Side-chain changes in a nanobody modelled against TsaB

The target was TsaB from Candidatus Kuenenbacteria, the dimerization subunit of the tRNA (adenosine(37)-N6)-threonylcarbamoyltransferase complex, although the sequence used may cover only one domain. The site spanned strands, helices and loops, with hydrophobic side chains lying among lysine and arginine. All structures and changes in binding described here were computational predictions, not experimental observations.

Target sequence: MILFINTASSENITLALLDGKGEILVKKKIAAKYKQSEKLLVGIDRLMGGRKNLKKLIGIIAVKGPGSFTALRIGITTANTMAFGLRIPVVGVTDGLLEKLIKEGVSNLKKAKVGNYVMPEYGAEPNITTKKQ

Starting nanobody (VHH), 120 residues: QVQLQESGGGLVQPGGSLRLSCAASGSFISAYTMGWYRQAPGKQREQVATINFLGLTNYADSVKGRFTISRDNAKNTVYLQMNSLKPEDTAVYYCNAARDTDDLGLDESWGQGTQVTVSS

Modelled complex:
């Protein structure tokens, strides 16, 4: 299974589990205006049916930007730490439509090496339309 | 709300087996994490086994390798196969159905429980 993590929004966390082909098995959106780190970990634990099942992961896809710097760092750090502990690849994708992000992430995982880390994408400032979403 | 009814409890000798069933009504269990919990007299309720909506399982260390949780979404039913039963397994066993709220709260339903007694 592949874990998808999107914490680009300061208001929501999006998690998904994918099969090896990138098909969505389950998707969850979590309200997370605060306590994002705690909610991310609880959300992953519940999605996986317990921490013992993390070993079933073969890769992690993390959104690296654009978005809230604090929120992105939470998702990226969690993804990198899990990938390190599980000895699996992790890749970054840029925020956009979920289906596109998944296709990009799955493609990148095929080329990824264990031990590489996702870095935040510090690009242009968020536009005012982002706040209305 | 989902309504839950356990069955299959009873008296069994050490080393014996029982199969618990949990029949659900009022809602489909397909979106729920289903679980079995137990409470012995004078103790707090503890998790025995869970099976989430993807079929991923988690077991208490004390029952791992002896108990098996399974679900049949078509029959709206969850099972606990209990093998190699020990006197320590004596408890009231409760079925649980849980799903996350938007803020990671739990929307839970509990059965009334079924007694399992392991004694010579």
């Amino acid at each position: 299974m592949i874990l998808f993590i999107n914490t680009a929004s300061s208001e929501n966390i999006t998690l998904a589990l994918l099969d090896g082909k990138g098909e969505i098995l389950v998707k969850k959106k979590i309200a997370a205006k605060y306590k994002q780190s705690e909610k991310l970990l609880v959300g992953i634990d519940r999605l996986m049916g317990g921490r013992k099942n993390l070993k079933k992961l073969i890769g992690i896809i993390a959104v690296k930007g654009p978005g809230s710097f604090t929120a992105l760092r939470i998702g990226i750090t969690t993804a990198n730490t899990m990938a390190f502990g599980l000895r699996i690849p992790v890749v970054g994708v840029t925020d956009g439509l979920l289906e596109k992000l998944i296709k990009e992430g799955v493609s990148n995982l095929k080329k990824a090496k264990v031990g590489n880390y996702v870095m935040p994408e510090y690009g242009a400032e968020p536009n005012i339309t982002t706040k209305k979403q | 709300q989902v309504q839950l009814q356990e069955s299959g409890g009873g008296l069994v000798q050490p080393g014996g087996s029982l199969r618990l069933s949990c029949a659900a009504s009022g809602s489909f269990i397909s979106a729920y994490t289903m679980g079995w919990y137990r409470q012995a007299p004078g103790k707090q309720r503890e998790q025995v086994a869970t099976i989430n909506f993807l079929g991923l399982t988690n077991y208490a260390d004390s029952v791992k390798g002896r108990f098996t949780i399974s679900r049949d979404n078509a029959k709206n039913t969850v099972y606990l196969q209990m093998n190699s039963l020990k006197p320590e397994d004596t408890a009231v066993y409760y079925c649980n159905a849980a799903r996350d709220t938007d803020d990671l709260g739990l929307d839970e339903s509990w059965g009334q429980g079924t007694q399992v007694t392991v004694s010579s």

Residues were numbered sequentially along each chain, without an antibody numbering scheme. At the start, the binder's CDR2 loop lay against the target's Met1, Leu25, Val26 and neighbouring helical residues, while CDR3 reached from target Lys28 to Arg46. Each round altered the parent sequence, meaning the best design so far.

Round 1 combined L104I and L106K in CDR3 and was predicted to diminish binding greatly. Binder Leu104 had rested against target Ile30, Lys39 and Val42, with a backbone hydrogen bond to Arg46, which binder Leu106 also touched. The variant could not be placed reliably and was dropped. Isoleucine branches closer to the backbone, and lysine would bring a positive charge near Arg46, so either could have been responsible.

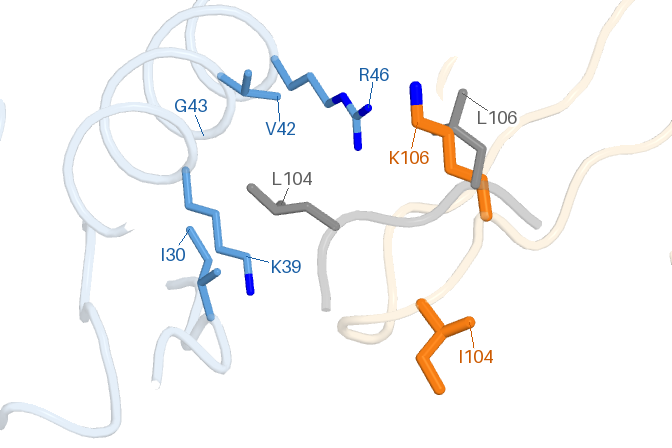
L104I and L106K on the parent's pose near target Ile30, Val42 and Arg46, with old side chains gray, new ones orange and target residues blue. Only one of the repeated predictions is pictured each time, with dashes for its possible hydrogen bonds; the description keeps to bonds found in a majority of the models.

In round 2, F53V in CDR2 was superior by the score and was kept. The phenylalanine had contacted target Val26 and Leu47, whereas valine only grazed Val26. Lost contact did not explain a gain, though a smaller side chain may have let the loop settle more easily.

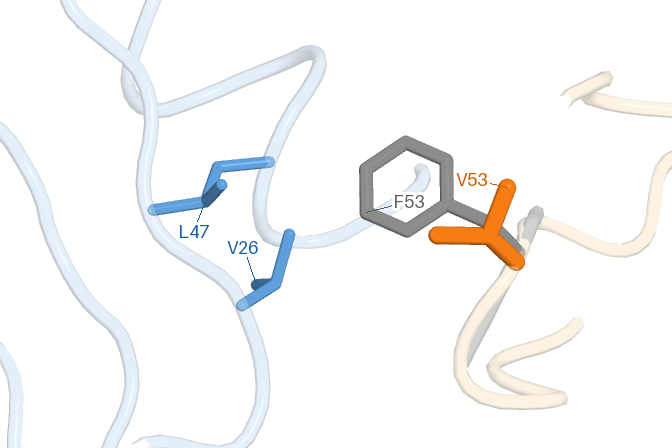
F53V beside target Val26 and Leu47.

Round 3 introduced G55S in CDR2 and R99K in CDR3, which together were predicted to boost binding and were carried forward. Neither position touched the target consistently before or after, so any effect was presumably indirect, perhaps through loop shape.

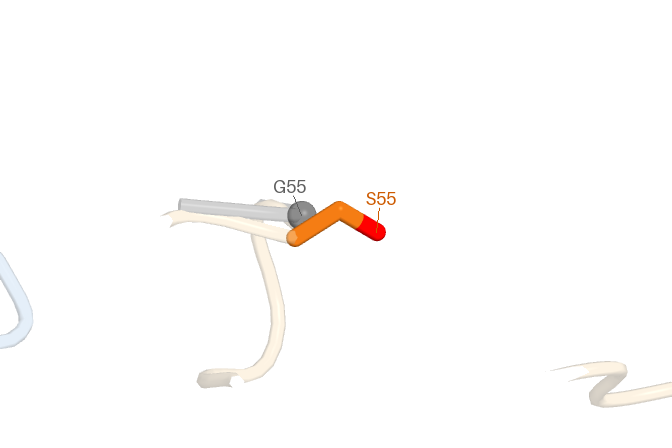
G55S, with no target residue close enough to be drawn.

The changes of round 4, L54V and D102Y, gave a design superior by the score, and it became the parent sequence. Binder Val54 stayed against target Leu25 and Val26 but no longer reached Leu17. Binder Tyr102 retained the backbone-to-backbone hydrogen bond with target Ala31 and added contact with Lys29, Ile30 and Ala31, plausibly because a ring covers more of a strand than aspartate can. Elsewhere, binder Val53 settled onto target Val26, and binder Asn52 lost touch with target Gly49.

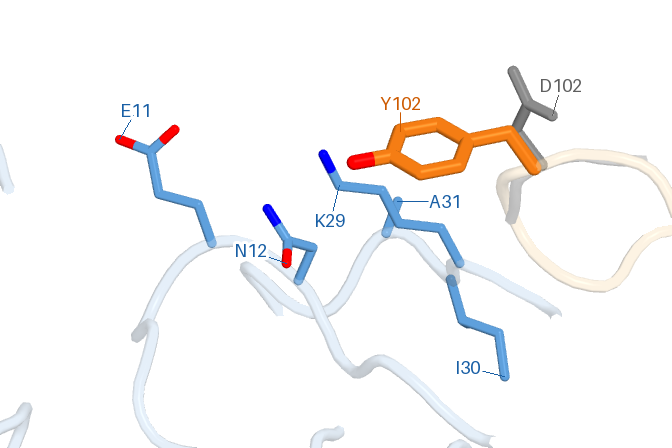
D102Y beside target Lys29, Ile30 and Ala31.

For V54K, L104M and G105W in round 5, the prediction was greatly diminished binding, and the parent sequence stood. No dependable binding position emerged. Lysine put a charge where valine had met the target's nonpolar Leu25 and Val26, methionine replaced the leucine seated by Ile30 and Val42, and tryptophan added bulk where glycine had just brushed Arg46. Their effects could not be separated.

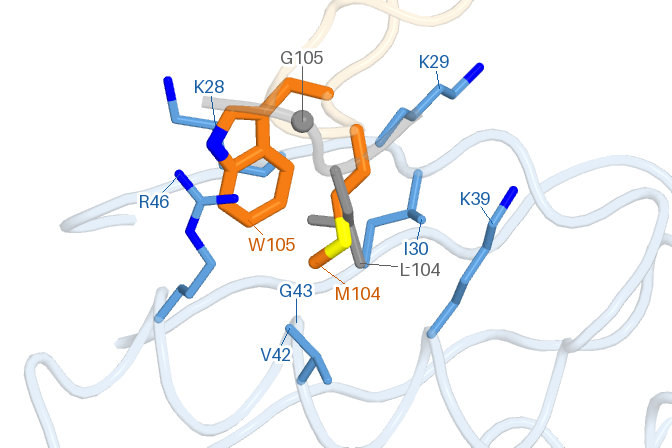
L104M and G105W near target Ile30, Val42 and Arg46.

Round 6 paired N52D with L106F and was far inferior by the score, so neither was kept. Binder Asn52 had hydrogen-bonded to the backbone of target Leu47, probably as a donor, a role aspartate's side chain cannot fill. Phenylalanine might also have fitted poorly against target Arg46. With the variant's placement uncertain, both explanations remained conjecture.

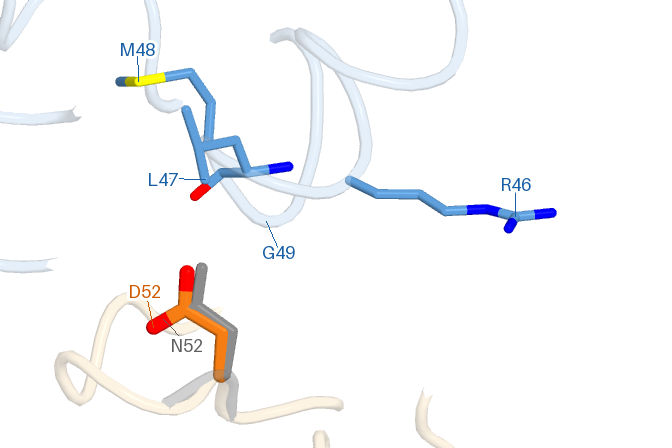
N52D on the parent's pose near target Arg46, Leu47 and Gly49.

L56I alone, in round 7, was predicted to diminish binding sharply and was discarded. Binder Leu56 had nestled among target Met1, Met48, Asn53 and Lys56, and its replacement left no credible arrangement of the complex. Because the two side chains are isomers, the result suggested that this hollow required a particular shape as well as hydrophobicity.

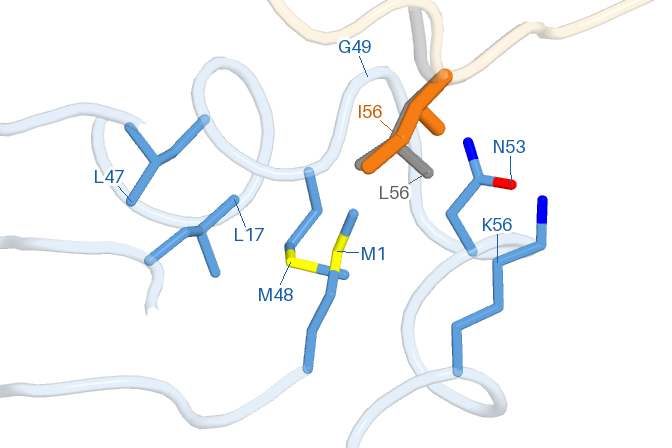
L56I on the parent's pose among target Met1, Met48, Asn53 and Lys56.

Round 8 brought L56F and L104P, a pair far inferior by the score and likewise discarded. The model found no convincing way to dock the variant. A rigid ring may have crowded the hollow by target Met1 and Met48, while proline would restrict the CDR3 backbone near Arg46 and offer less reach toward Ile30 and Val42.

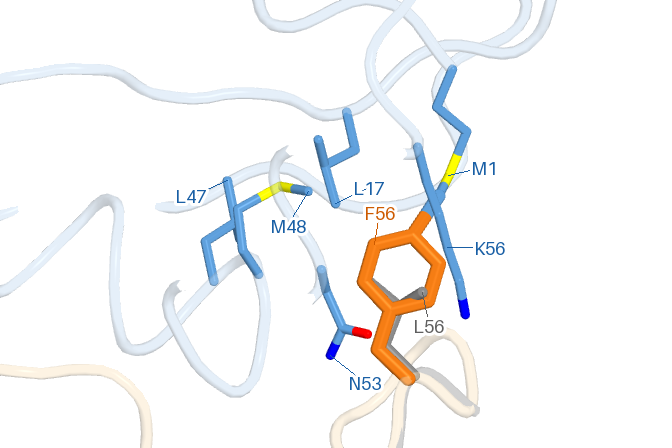
L56F among target Met1, Met48, Asn53 and Lys56.

With V53A and D100F in round 9, predicted binding was much diminished, and the parent sequence was retained. The variant's position was unresolved. Binder Asp100 had formed salt bridges with target Lys28 and Arg46, which phenylalanine could not reproduce, and alanine offered target Val26 less surface than valine. The loss of charge was a plausible cause, but was not tested alone.

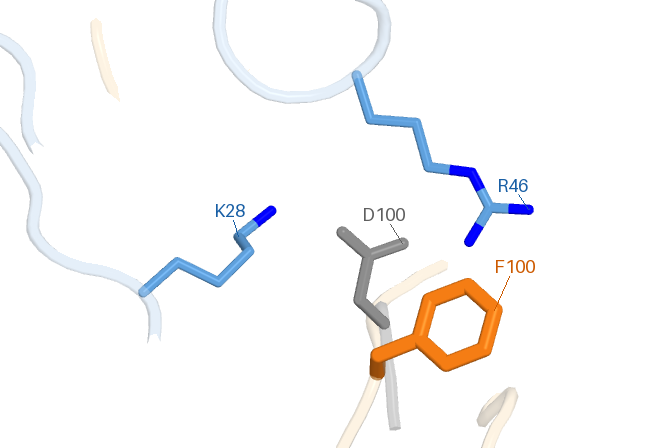
D100F on the parent's pose near target Lys28 and Arg46.

Round 10, comprising N52S and V54L, was far inferior by the score and was not adopted. Serine lost the hydrogen bond to target Leu47 and only skimmed the stretch from Arg46 to Gly49, while binder Leu54 reached target Leu17 again. Binder Thr33 and Thr50 gained hydrogen bonds to the backbones of target Arg46 and Gly49, respectively. However, binder Leu56 lost contact with target Asn53, and Tyr102 stopped lying against target Ile30 and Ala31, suggesting a shift that cost more than the new bonds supplied.

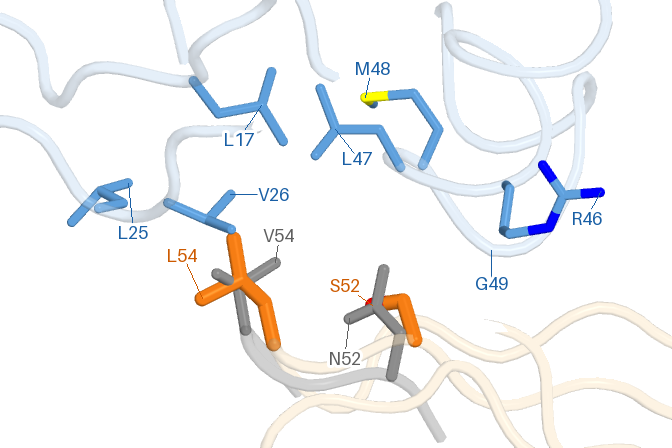
V54L and N52S near target Leu17, Leu25, Val26 and Leu47.

In round 11, Y102R and G105S left predicted binding essentially unchanged, and the parent sequence stayed. Binder Arg102 kept the backbone bond with target Ala31 and hydrogen-bonded to Asn12. It still touched Lys29, now with like charges close together, but gave up tyrosine's wider coverage of the strand. Binder Ser105 grazed target Arg46 as glycine had, and Leu104 lost a contact with target Gly43. Gains and losses may have cancelled.

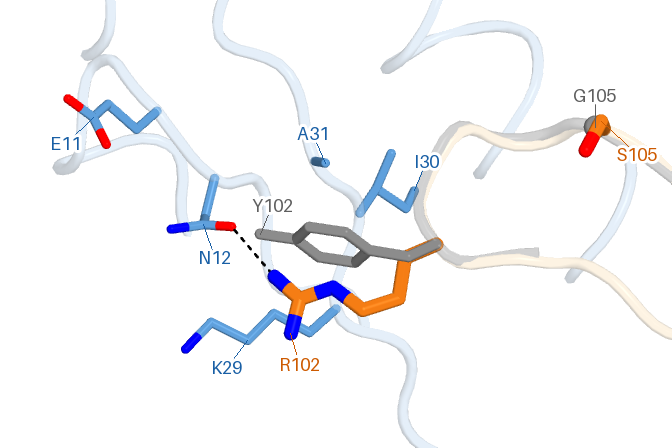
Y102R and G105S near target Asn12, Lys29 and Ala31.

N52Q, L56F and D100F, applied together in round 12, were predicted to diminish binding severely and were rejected. No trustworthy complex was obtained. Glutamine lengthened the side chain that had bonded to target Leu47, while the phenylalanines replaced the leucine by target Met48 and the acid between Lys28 and Arg46. Any of these could have unsettled the interface.

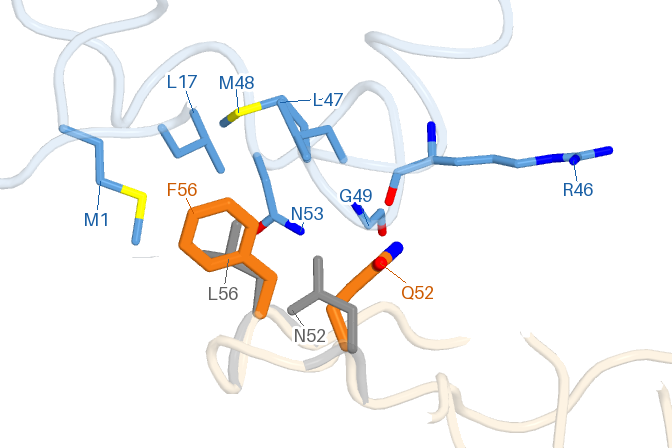
L56F and N52Q on the parent's pose near target Met1, Leu47 and Met48.

Round 13 combined F28P and A31P in CDR1 with N52T in CDR2, and the result, superior by the score, became the parent sequence. Neither CDR1 position held a lasting target contact before or after, although prolines may have stiffened the loop. Binder Thr52 gave up the bond to target Leu47 and made only glancing contacts, so that bond appeared dispensable. Binder Asn58 gained a hydrogen bond to the backbone of target Gly49 and Val54 reached target Met1, while Leu104 lost target Gly43. No single change could be credited.

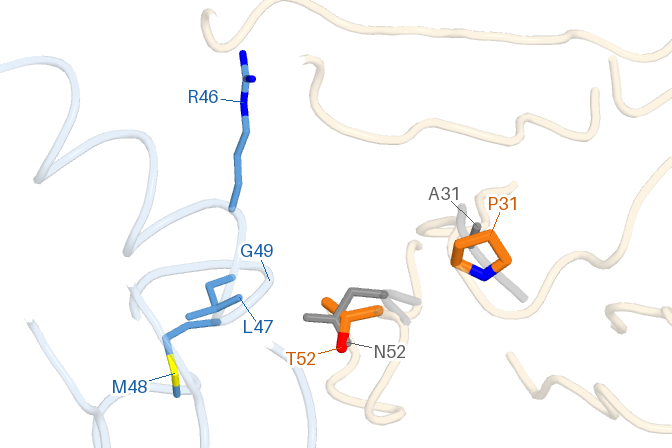
N52T and A31P, with target Arg46, Leu47, Met48 and Gly49.

D103G and L104F, in round 14, proved far inferior by the score and were set aside. Binder Asp103 had only brushed target Ala31 and Lys39, but glycine could have loosened the loop, and phenylalanine may have been too bulky beside target Ile30 and Val42. The placement was too uncertain to distinguish these possibilities.

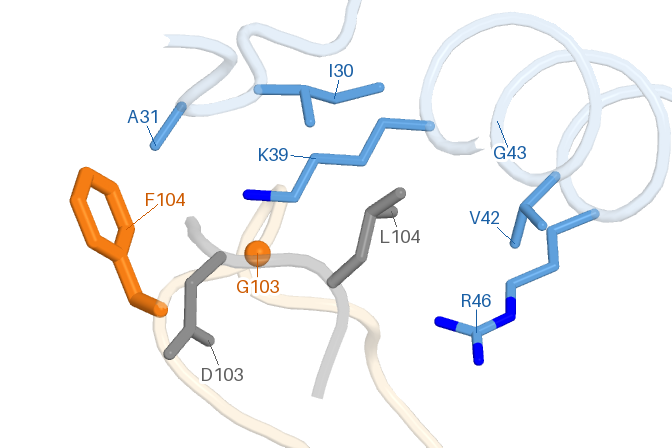
L104F and D103G on the parent's pose near target Ile30, Lys39 and Val42.

Round 15 made the changes V54Q, L104M and G105F, for which binding was predicted to diminish greatly, leaving the parent sequence in place. As in round 5, no reliable complex formed in the model. Again a polar side chain replaced the valine on target Leu25 and Val26, methionine replaced binder Leu104, and a ring replaced the glycine near target Arg46, so the same ambiguity remained.

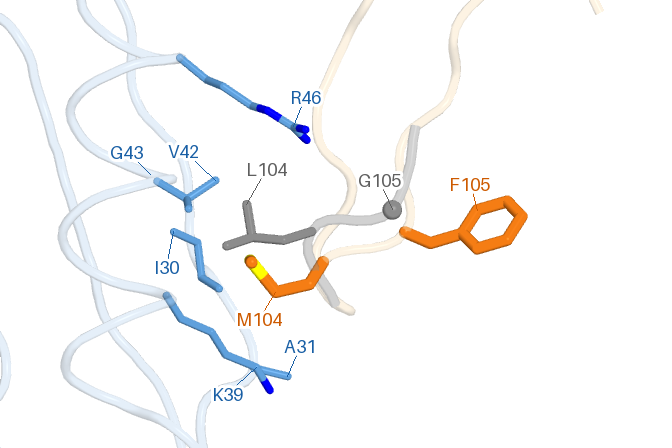
L104M and G105F near target Ile30, Val42 and Arg46.

The combination of V53T, L56Y and D103F in round 16 was far inferior by the score and went no further. Its orientation on the target was undetermined. Threonine added polarity against target Val26, and phenylalanine removed an acid near Lys39. Tyrosine in place of binder Leu56 was a reasonable suspect, given that even isoleucine had been poorly tolerated there.

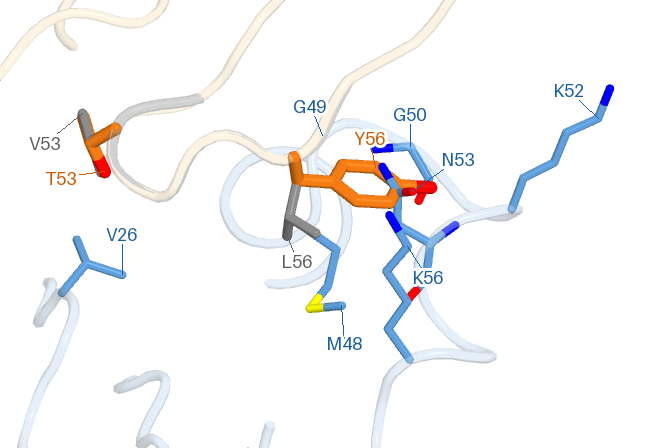
L56Y and V53T on the parent's pose near target Val26, Met48 and Lys56.

In round 17, V54L and Y102D reversed the changes of round 4 and were predicted to diminish binding, so they were not kept. Binder Leu54 exchanged target Met1 for Leu17, and Asp102 retained only the backbone bond with target Ala31. Binder Leu104 regained target Gly43, but Val53 lost its hold on Val26 and Asn58 its bond to Gly49. This supported valine and tyrosine as a pair without apportioning the benefit.

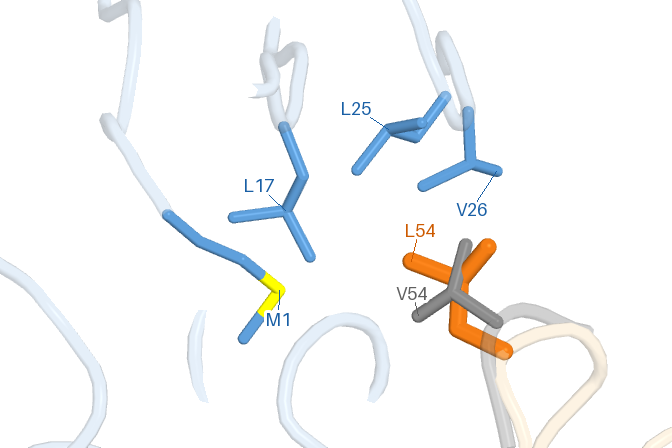
V54L beside target Met1, Leu17, Leu25 and Val26.

The best design was therefore that of round 13, carrying F28P, A31P, N52T, F53V, L54V, G55S, R99K and D102Y. It was far superior to the start by the score, and its interface was predicted with confidence.

Final sequence: QVQLQESGGGLVQPGGSLRLSCAASGSPISPYTMGWYRQAPGKQREQVATITVVSLTNYADSVKGRFTISRDNAKNTVYLQMNSLKPEDTAVYYCNAAKDTYDLGLDESWGQGTQVTVSS

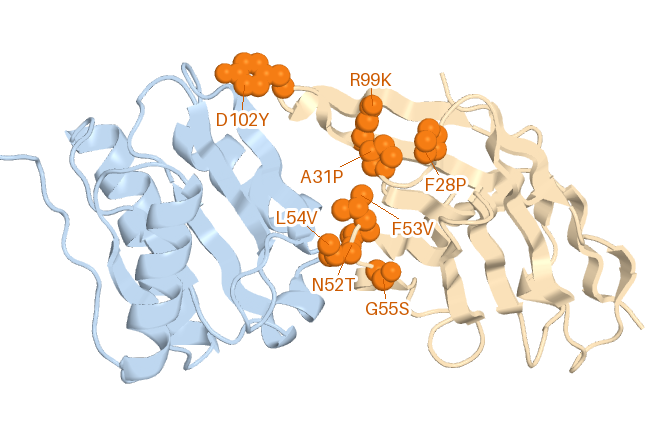
The final complex, with the target pale blue, the binder pale orange and side chains that differ from the start as orange spheres.

Overall, the predictions favored compact hydrophobic side chains at binder positions 53 and 54, against target Val26, Leu25 and Met1, and leucine specifically at 56, beside Met1 and Met48. In CDR3 they favored an acid at 100 between target Lys28 and Arg46, tyrosine or perhaps arginine at 102 along the strand ending at Ala31, leucine at 104 against Ile30 and Val42, and leucine at 106 against Arg46. Binder Thr57 and Asn58 added hydrogen bonds to target Asn53 and Gly49, and framework Asp61 paired with target Lys52, despite the like charge of binder Lys64 nearby. The predictions argued against replacing Leu56 and, less certainly because those changes came in combinations, against replacing Asp100, Leu104 or Leu106, placing polar side chains at 54, or adding rings at 105.